Designing a minibinder for a Qipengyuania pilus assembly protein

How do you cover a surface that is partly oily and partly charged? The site on this pilus assembly protein from Qipengyuania mixes valine, leucine and proline with lysine, glutamate and exposed backbone, spread across helices and loops. Our binder, 85 residues long, approaches it with two helices. Every structure and binding effect described here is computed, and nothing has been measured.

Target sequence: MISRIAKRLASETRGNATLELAFATPILLTMALASVDATMGFMHRMKMQQYAQVGADYVFAKMESVPLDPVIKAEMVLATGLPANKITVTSWIECDSSKANQTLGICNKPTAVVTKFVKIEVKDTYTPILNIPGYANYVKSFDYTGHVTVQTQ

Starting binder: MSRRELEDKKANKEALLKRNQRAKKDVKKVMKRLKENMKKSPDSPERRREKKAILKELKQEIKELEQIMKQLRKQIKELEAMIAA

Computed backbone of the complex, before any changes:
């Protein structure tokens, strides 16, 4: 295929090597920038996870009380400075290992075994360095979400 | 169910009642901190609206905690009746 032709061109004098290097340089630069974007995207996802961990750390610090979803969200906004719309806190209880048979977050049966869970999600988009419309939209479509689920009871 | 098992469950409900009382106190602390943050921080109108919405949610949570504590007291009375029988 093309590899034999390229080898023959590469075996010729410095003039051919200079032309091949000049032709290859934009391709190598683009690949290097794409590698930086991949790294920065991964770091962005990890940062979202670190933000979710701030919320989990608050829940762990408050295990002696009942952490409430708006309280956790408020504490995360205060501690991280994140906009509230990037933070989702949901909680639920299970009564005898089922979400059923409860009223106002209290099991109807007073003898039921109660477990409580809190899920914290932090989501934000990543804007790539390579601003090529098809490529940039593809990178923005990835899931950049940090998740933590904590059992509080 | 044995008397001992019922008394253990009652003690657990009483502990949960105390946890909800502490949670209510913590909500009031966070509300105070959020109000102070809103006074000190220059926020965009959108960020300020978000913080006001959180503050409204915290006020509603206090009301819900009071309802939860009311139901817990009811369940403690039910367990006391079971123990007495």
């Amino acid at each position: 295929m093309i590899s034999r032709i390229a080898k023959r061109l590469a075996s010729e004098t410095r003039g051919n090597a200079t032309l091949e290097l000049a032709f290859a340089t934009p391709i190598l630069l683009t690949m290097a920038l794409a590698s930086v974007d991949a790294t920065m995207g991964f770091m962005h996802r990890m940062k979202m996870q670190q933000y979710a961990q701030v919320g989990a750390d608050y829940v762990f610090a408050k295990m002696e009380s009942v952490p409430l979803d708006p309280v956790i969200k408020a504490e995360m906004v205060l501690a991280t400075g994140l906009p509230a719309n990037k933070i989702t806190v949901t909680s639920w209880i299970e009564c005898d290992s089922s979400k059923a048979n409860q009223t106002l977050g209290i099991c109807n049966k007073p003898t039921a075994v109660v477990t409580k869970f809190v899920k914290i999600e932090v989501k934000d988009t990543y804007t790539p360095i390579l601003n090529i419309p098809g490529y940039a939209n593809y990178v923005k479509s990835f899931d950049y979400t940090g998740h933590v689920t904590v059992q509080t009871q | 169910m044995s008397r001992r098992e019922l008394e253990d469950k009652k003690a657990n409900k009483e502990a949960l009642l105390k946890r909800n009382q502490r949670a209510k106190k913590d909500v009031k602390k966070v509300m105070k901190r959020l109000k102070e943050n809103m006074k000190k921080s220059p926020d965009s109108p959108e960020r300020r609206r978000e913080k006001k919405a959180i503050l409204k949610e915290l006020k509603q949570e206090i009301k819900e905690l009071e309802q939860i504590m009311k139901q817990l007291r009811k369940q403690i009375k039910e367990l006391e009746a079971m123990i007495a029988a």

Each variant is compared with its parent, the best design so far. Mutated residues are always the binder's, and the residues they touch are the target's.

1. Leu34 in the first helix grazes Leu78, and Lys51 in the second grazes Val77. Is there any binding benefit from glutamate in place of Leu34 with proline in place of Lys51? None: the pair is a predicted liability. No reliable pose emerges. Charge beside a leucine or proline within a helix could each be responsible.

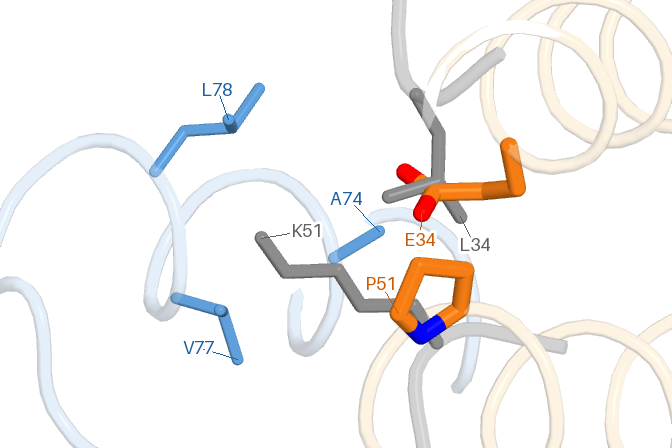
Glutamate at 34 and proline at 51 near target Ala74, Val77 and Leu78, with old side chains gray, new ones orange and target residues blue. Each close-up shows one of several predicted models, with close polar atoms joined by dashes; only those that persist from model to model count as bonds in the text.

2. Val30, in the first helix, lightly touches Tyr58, Val71, Ala74 and Glu75. Is lysine in place of Val30 tolerated without loss of affinity? No, predicted affinity falls sharply. The binder's placement becomes uncertain, perhaps because a long, charged chain cannot fit this largely nonpolar spot.

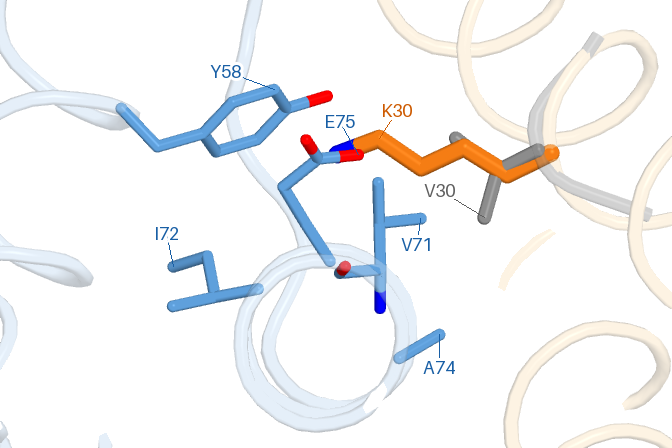
Lysine at 30, laid onto the parent's pose, with target Tyr58, Val71, Ala74 and Glu75.

3. Lys9 hydrogen-bonds to the backbone of Thr111, while Arg47 bonds to that of Gly81 and rests on Pro83. With tyrosine in place of Lys9 and leucine in place of Arg47, should we expect improvement? No, expect a decline. The pose shifts, Tyr9 finds no lasting partner, and Leu47 only skims the Gly81 loop. Losing both backbone bonds is a plausible cause.

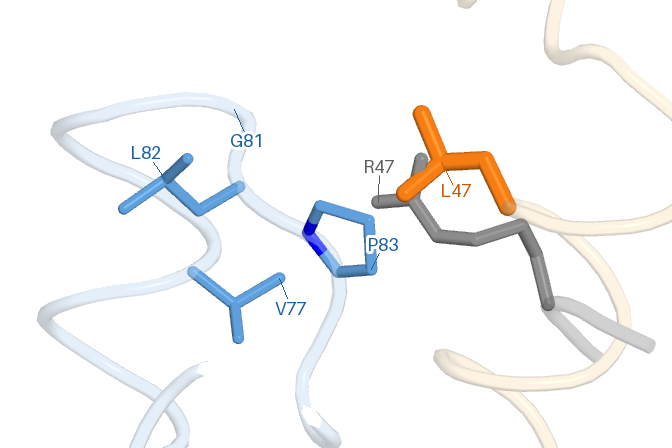
Leucine at 47 with target Val77, Gly81, Leu82 and Pro83.

4. Leu72, in the second helix, just reaches Ile106. Does phenylalanine in place of Leu72 sacrifice binding strength? Yes, a great deal of it, by prediction. No dependable pose remains. The light original contact hardly explains this, though a rigid ring may fit poorly.

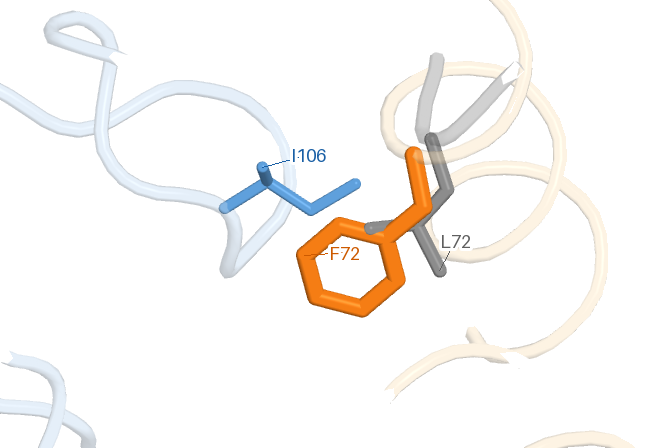
Phenylalanine at 72, laid onto the parent's pose, beside target Ile106.

5. Gln75 hydrogen-bonds to the Cys107 backbone, and both it and Leu79 lie against Pro110. Any benefit from isoleucine in place of Gln75 with lysine in place of Leu79? None, the modelled binding is weaker. Neither newcomer holds a contact, and the binder shifts, releasing Thr111. This target loop seems to need the hydrogen bond, the nonpolar cover, or both.

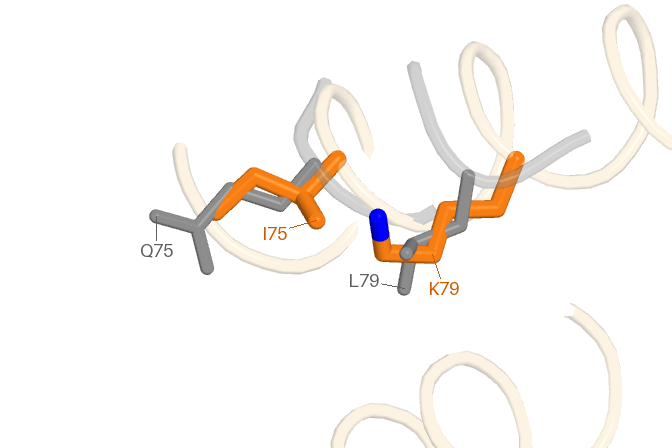
Isoleucine at 75 and lysine at 79, with the parent laid onto the new pose and no target residue near enough to draw.

6. Val27, in the first helix, sits against Val71. Is arginine in place of Val27 tolerated? No, predicted affinity is lost. Arg27 keeps that contact, reaches Leu68 and hydrogen-bonds to the Val66 backbone. The cost of lodging a charge among nonpolar groups may outweigh these gains.

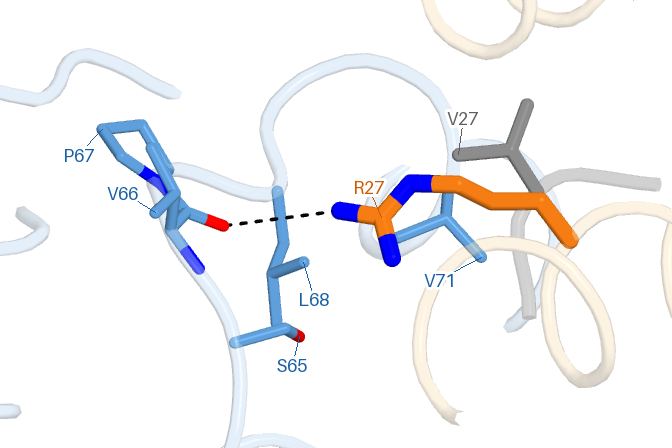
Arginine at 27 with target Val66, Leu68 and Val71.

7. Ala23 rests on Val66, and Glu78 brushes Pro110. If we introduce leucine in place of Ala23 and valine in place of Glu78, should the binder improve? No, expect a steep decline. The complex has no trustworthy pose. Leucine may crowd a space sized for alanine, but valine's weaker taste for helices could also matter.

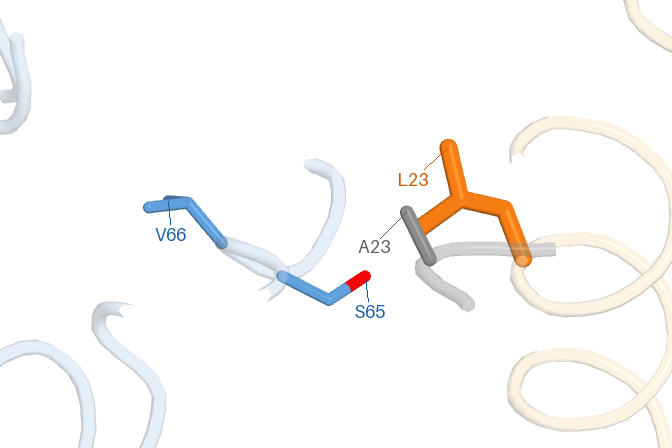
Leucine at 23 beside target Ser65 and Val66.

8. Ala15 has no regular partner, and Val27 still meets Val71. Does methionine in place of Ala15 with threonine in place of Val27 sacrifice strength? No, predicted strength improves, and this variant becomes the parent. Thr27, shaped much like valine, stays on Val71, while Met15 makes no lasting contact. The contacts explain neither the gain nor which mutation supplies it.

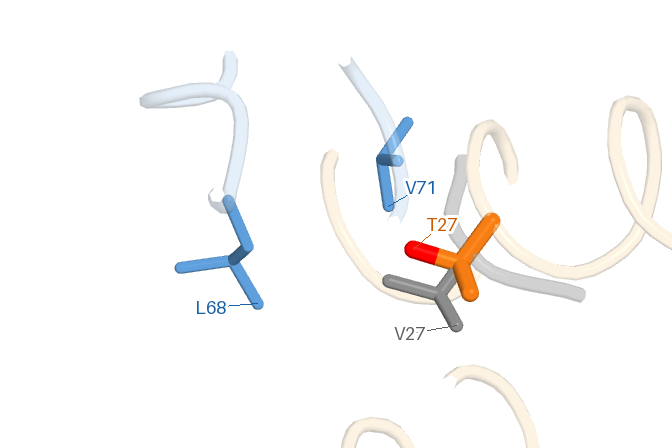
Threonine at 27 with target Leu68 and Val71.

9. Arg33 forms a salt bridge with Glu75 and leans on Leu78, while Leu58 covers Pro70 and Val71. Any benefit from histidine in place of Arg33 with tryptophan in place of Leu58? None, they are a severe predicted liability. No clear pose is found. Histidine, shorter and mostly neutral, probably cannot keep the bridge, and tryptophan may be too bulky.

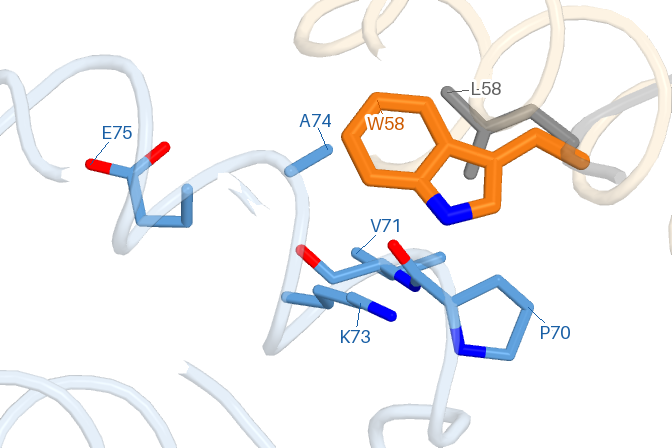
Tryptophan at 58, laid onto the parent's pose, with target Pro70, Val71 and Ala74.

10. Arg47 holds the Gly81 backbone and Pro83, and Leu58 spans Pro70 and Val71. Are tyrosine in place of Arg47 and threonine in place of Leu58 tolerated together? No, computed affinity drops. Tyr47 has no stable partner, and Thr58 retains only Pro70. Either the missing hydrogen bond or the thinner packing could account for it.

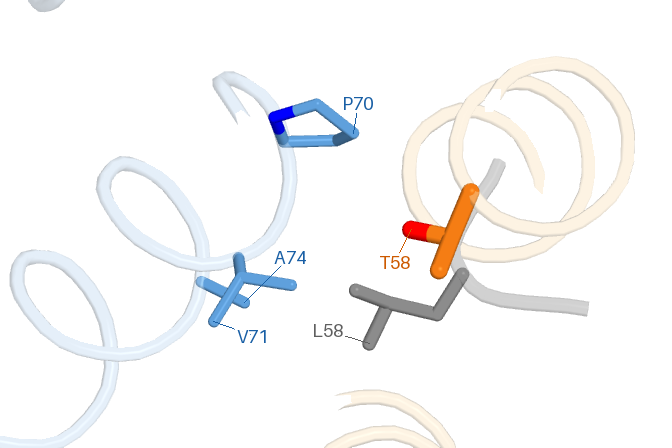
Threonine at 58 with target Pro70, Val71 and Ala74.

11. Asp26 forms a salt bridge with Lys62 and a hydrogen bond with Ser65, while Thr27 touches Val71. Should we expect improvement from tyrosine in place of Asp26 and tryptophan in place of Thr27? No, expect much weaker binding. The pose is left in doubt, possibly because adjacent large rings overfill the space.

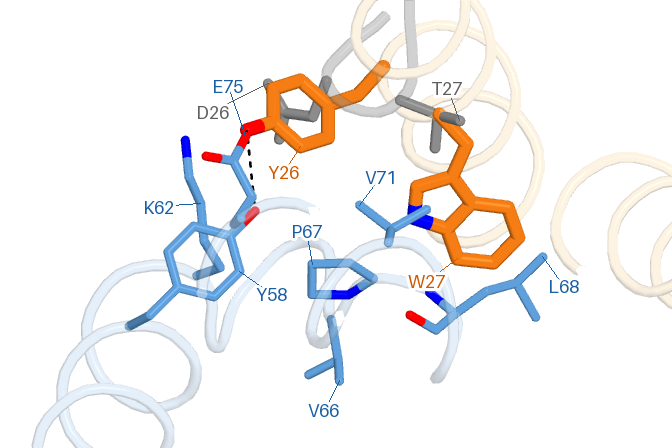
Tyrosine at 26 and tryptophan at 27 with target Tyr58, Lys62, Pro67 and Val71.

12. Return to Leu58, on Pro70 and Val71. Does phenylalanine in place of Leu58, on its own, sacrifice strength? Yes, the predicted loss is large. Phe58 keeps both contacts and adds Ala74, so touching more is no guarantee of binding better. Leucine's size and shape probably suit this spot better than a flat ring.

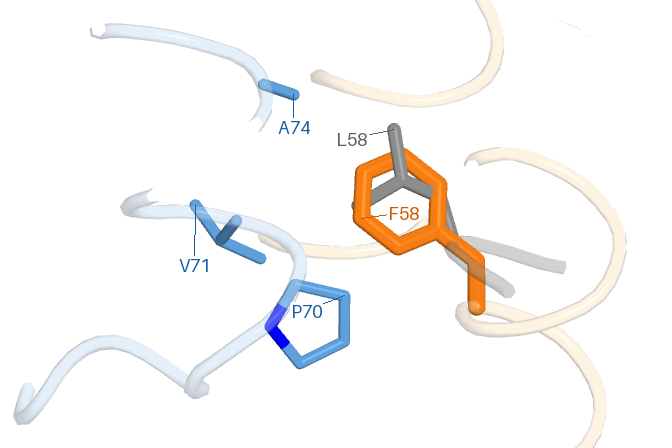
Phenylalanine at 58 with target Pro70, Val71 and Ala74.

13. Glu61, in the second helix, lies against Leu68 and Pro70. Any benefit from glycine in place of Glu61? Yes, a predicted benefit, and we carry it forward. Gly61 scarcely reaches Leu68. Although glycine usually weakens helices, removing a carboxylate from beside nonpolar residues may more than compensate.

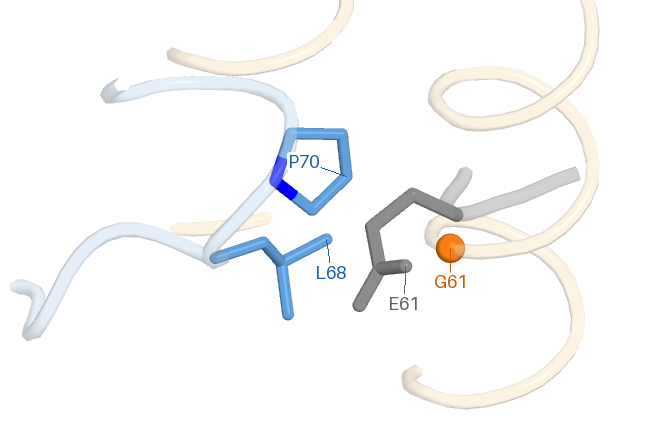
Glycine at 61 with target Leu68 and Pro70.

14. In this parent, Arg22 forms a salt bridge with Glu64 and touches Ser65, while Leu34 meets Leu78. Are glutamine in place of Arg22 and tyrosine in place of Leu34 tolerated? Yes, with predicted affinity about unchanged, so the parent stays. Gln22 keeps only Ser65, while Tyr34 keeps Leu78 and hydrogen-bonds to the Ala74 backbone. Gains and losses may cancel.

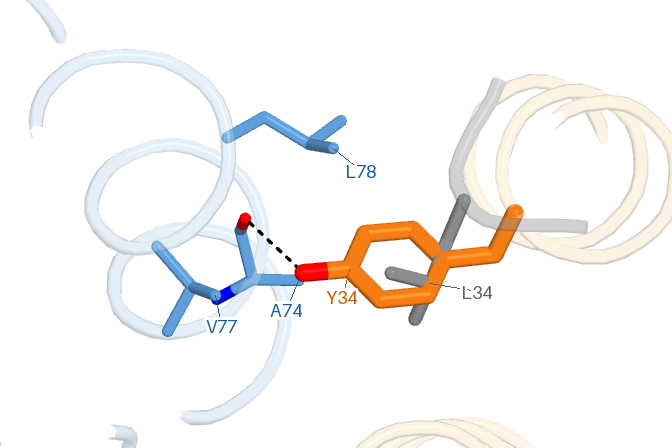
Tyrosine at 34 with target Ala74, Val77 and Leu78.

15. Arg22 again starts on Glu64 and Ser65, and Lys51 grazes Val77. With histidine in place of Arg22 and leucine in place of Lys51, should the binder improve? No, expect no meaningful change, and we keep the parent. His22 retains Ser65, and Leu51 remains peripheral. The Glu64 bridge looks dispensable, although here and in the previous variant binder Glu57 gains one to target Lys73.

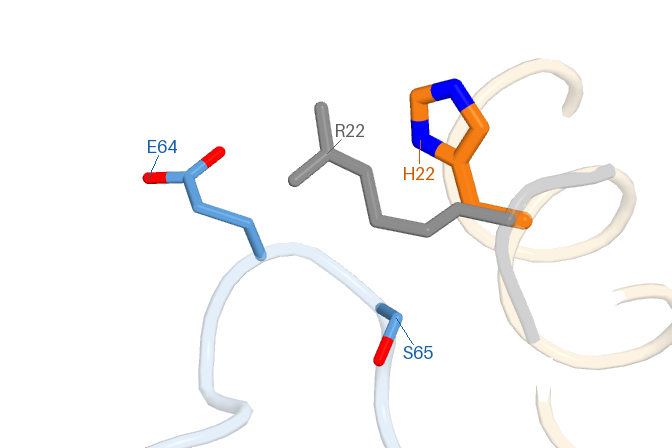
Histidine at 22 with target Glu64 and Ser65.

16. Ile54 rests on Lys73 and Ala74, and Gln71 on Ile106. Does arginine in place of Ile54 with isoleucine in place of Gln71 sacrifice strength? Yes, heavily, in the prediction. Ile71 adds Thr103 and Leu104, but Arg54 makes only glancing contacts, and binder Arg33 and Asn37 leave target Leu78. Arginine may disrupt the central packing, though its effect is not isolated.

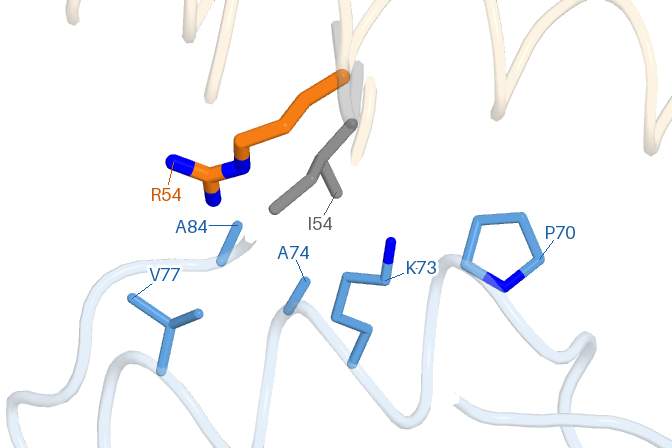
Arginine at 54 with target Lys73, Ala74 and Ala84.

17. Arg19 touches Glu64, while Asp26 pairs with Lys62 and Ser65. Any benefit from lysine in place of Arg19 with leucine in place of Asp26? Yes, a predicted benefit, and both are kept. Lys19 stays on Glu64, and Leu26 nestles against Lys62, Pro67 and Val71. Nonpolar packing may be worth more here than a salt bridge, but the two mutations share the credit.

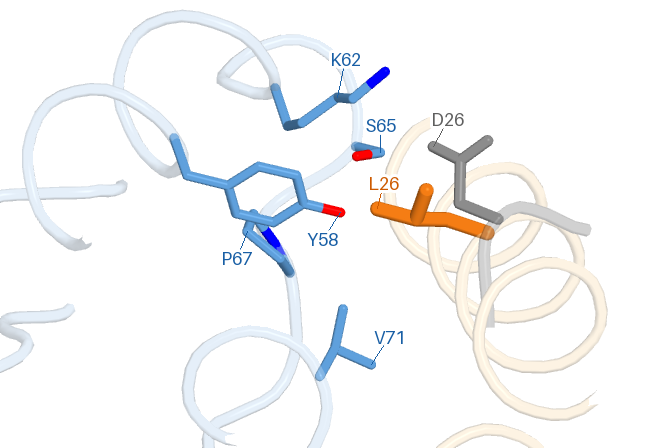
Leucine at 26 with target Lys62, Pro67 and Val71.

That variant is the best overall, predicted to bind far better than the start, with a confidently modelled interface. It carries Met15, Lys19, Leu26, Thr27 and Gly61.

Final binder: MSRRELEDKKANKEMLLKKNQRAKKLTKKVMKRLKENMKKSPDSPERRREKKAILKELKQGIKELEQIMKQLRKQIKELEAMIAA

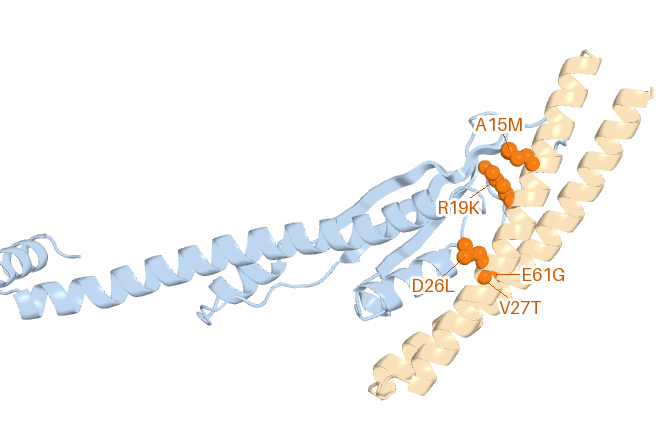
The final complex, with the target pale blue, the binder pale orange and side chains that differ from the start as orange spheres.

So what does this target want? The predictions favor modest, uncharged side chains over its helix from Pro70 to Leu78: binder Leu26, Thr27, Val30, Ile54 and Leu58, with either leucine or tyrosine at 34. Beside target Leu68 and Pro70, they prefer glycine to glutamate at binder position 61. On target Ile106, they prefer binder Leu72 to phenylalanine.

Around this center, the favored designs keep polar side chains with specific partners. Binder Arg33 pairs with target Glu75, and binder Lys9, Arg47 and Gln75 reach the target backbone at Thr111, Gly81 and Cys107, with binder Leu79 covering target Pro110. These were changed only in pairs, so their individual worth is uncertain. Binder positions 22 and 51 appear more forgiving.

The predictions disfavor long, positively charged side chains at binder positions 27, 30 and probably 54, aromatic rings at 58 and 72, and possibly extra bulk at 23 or proline within a helix.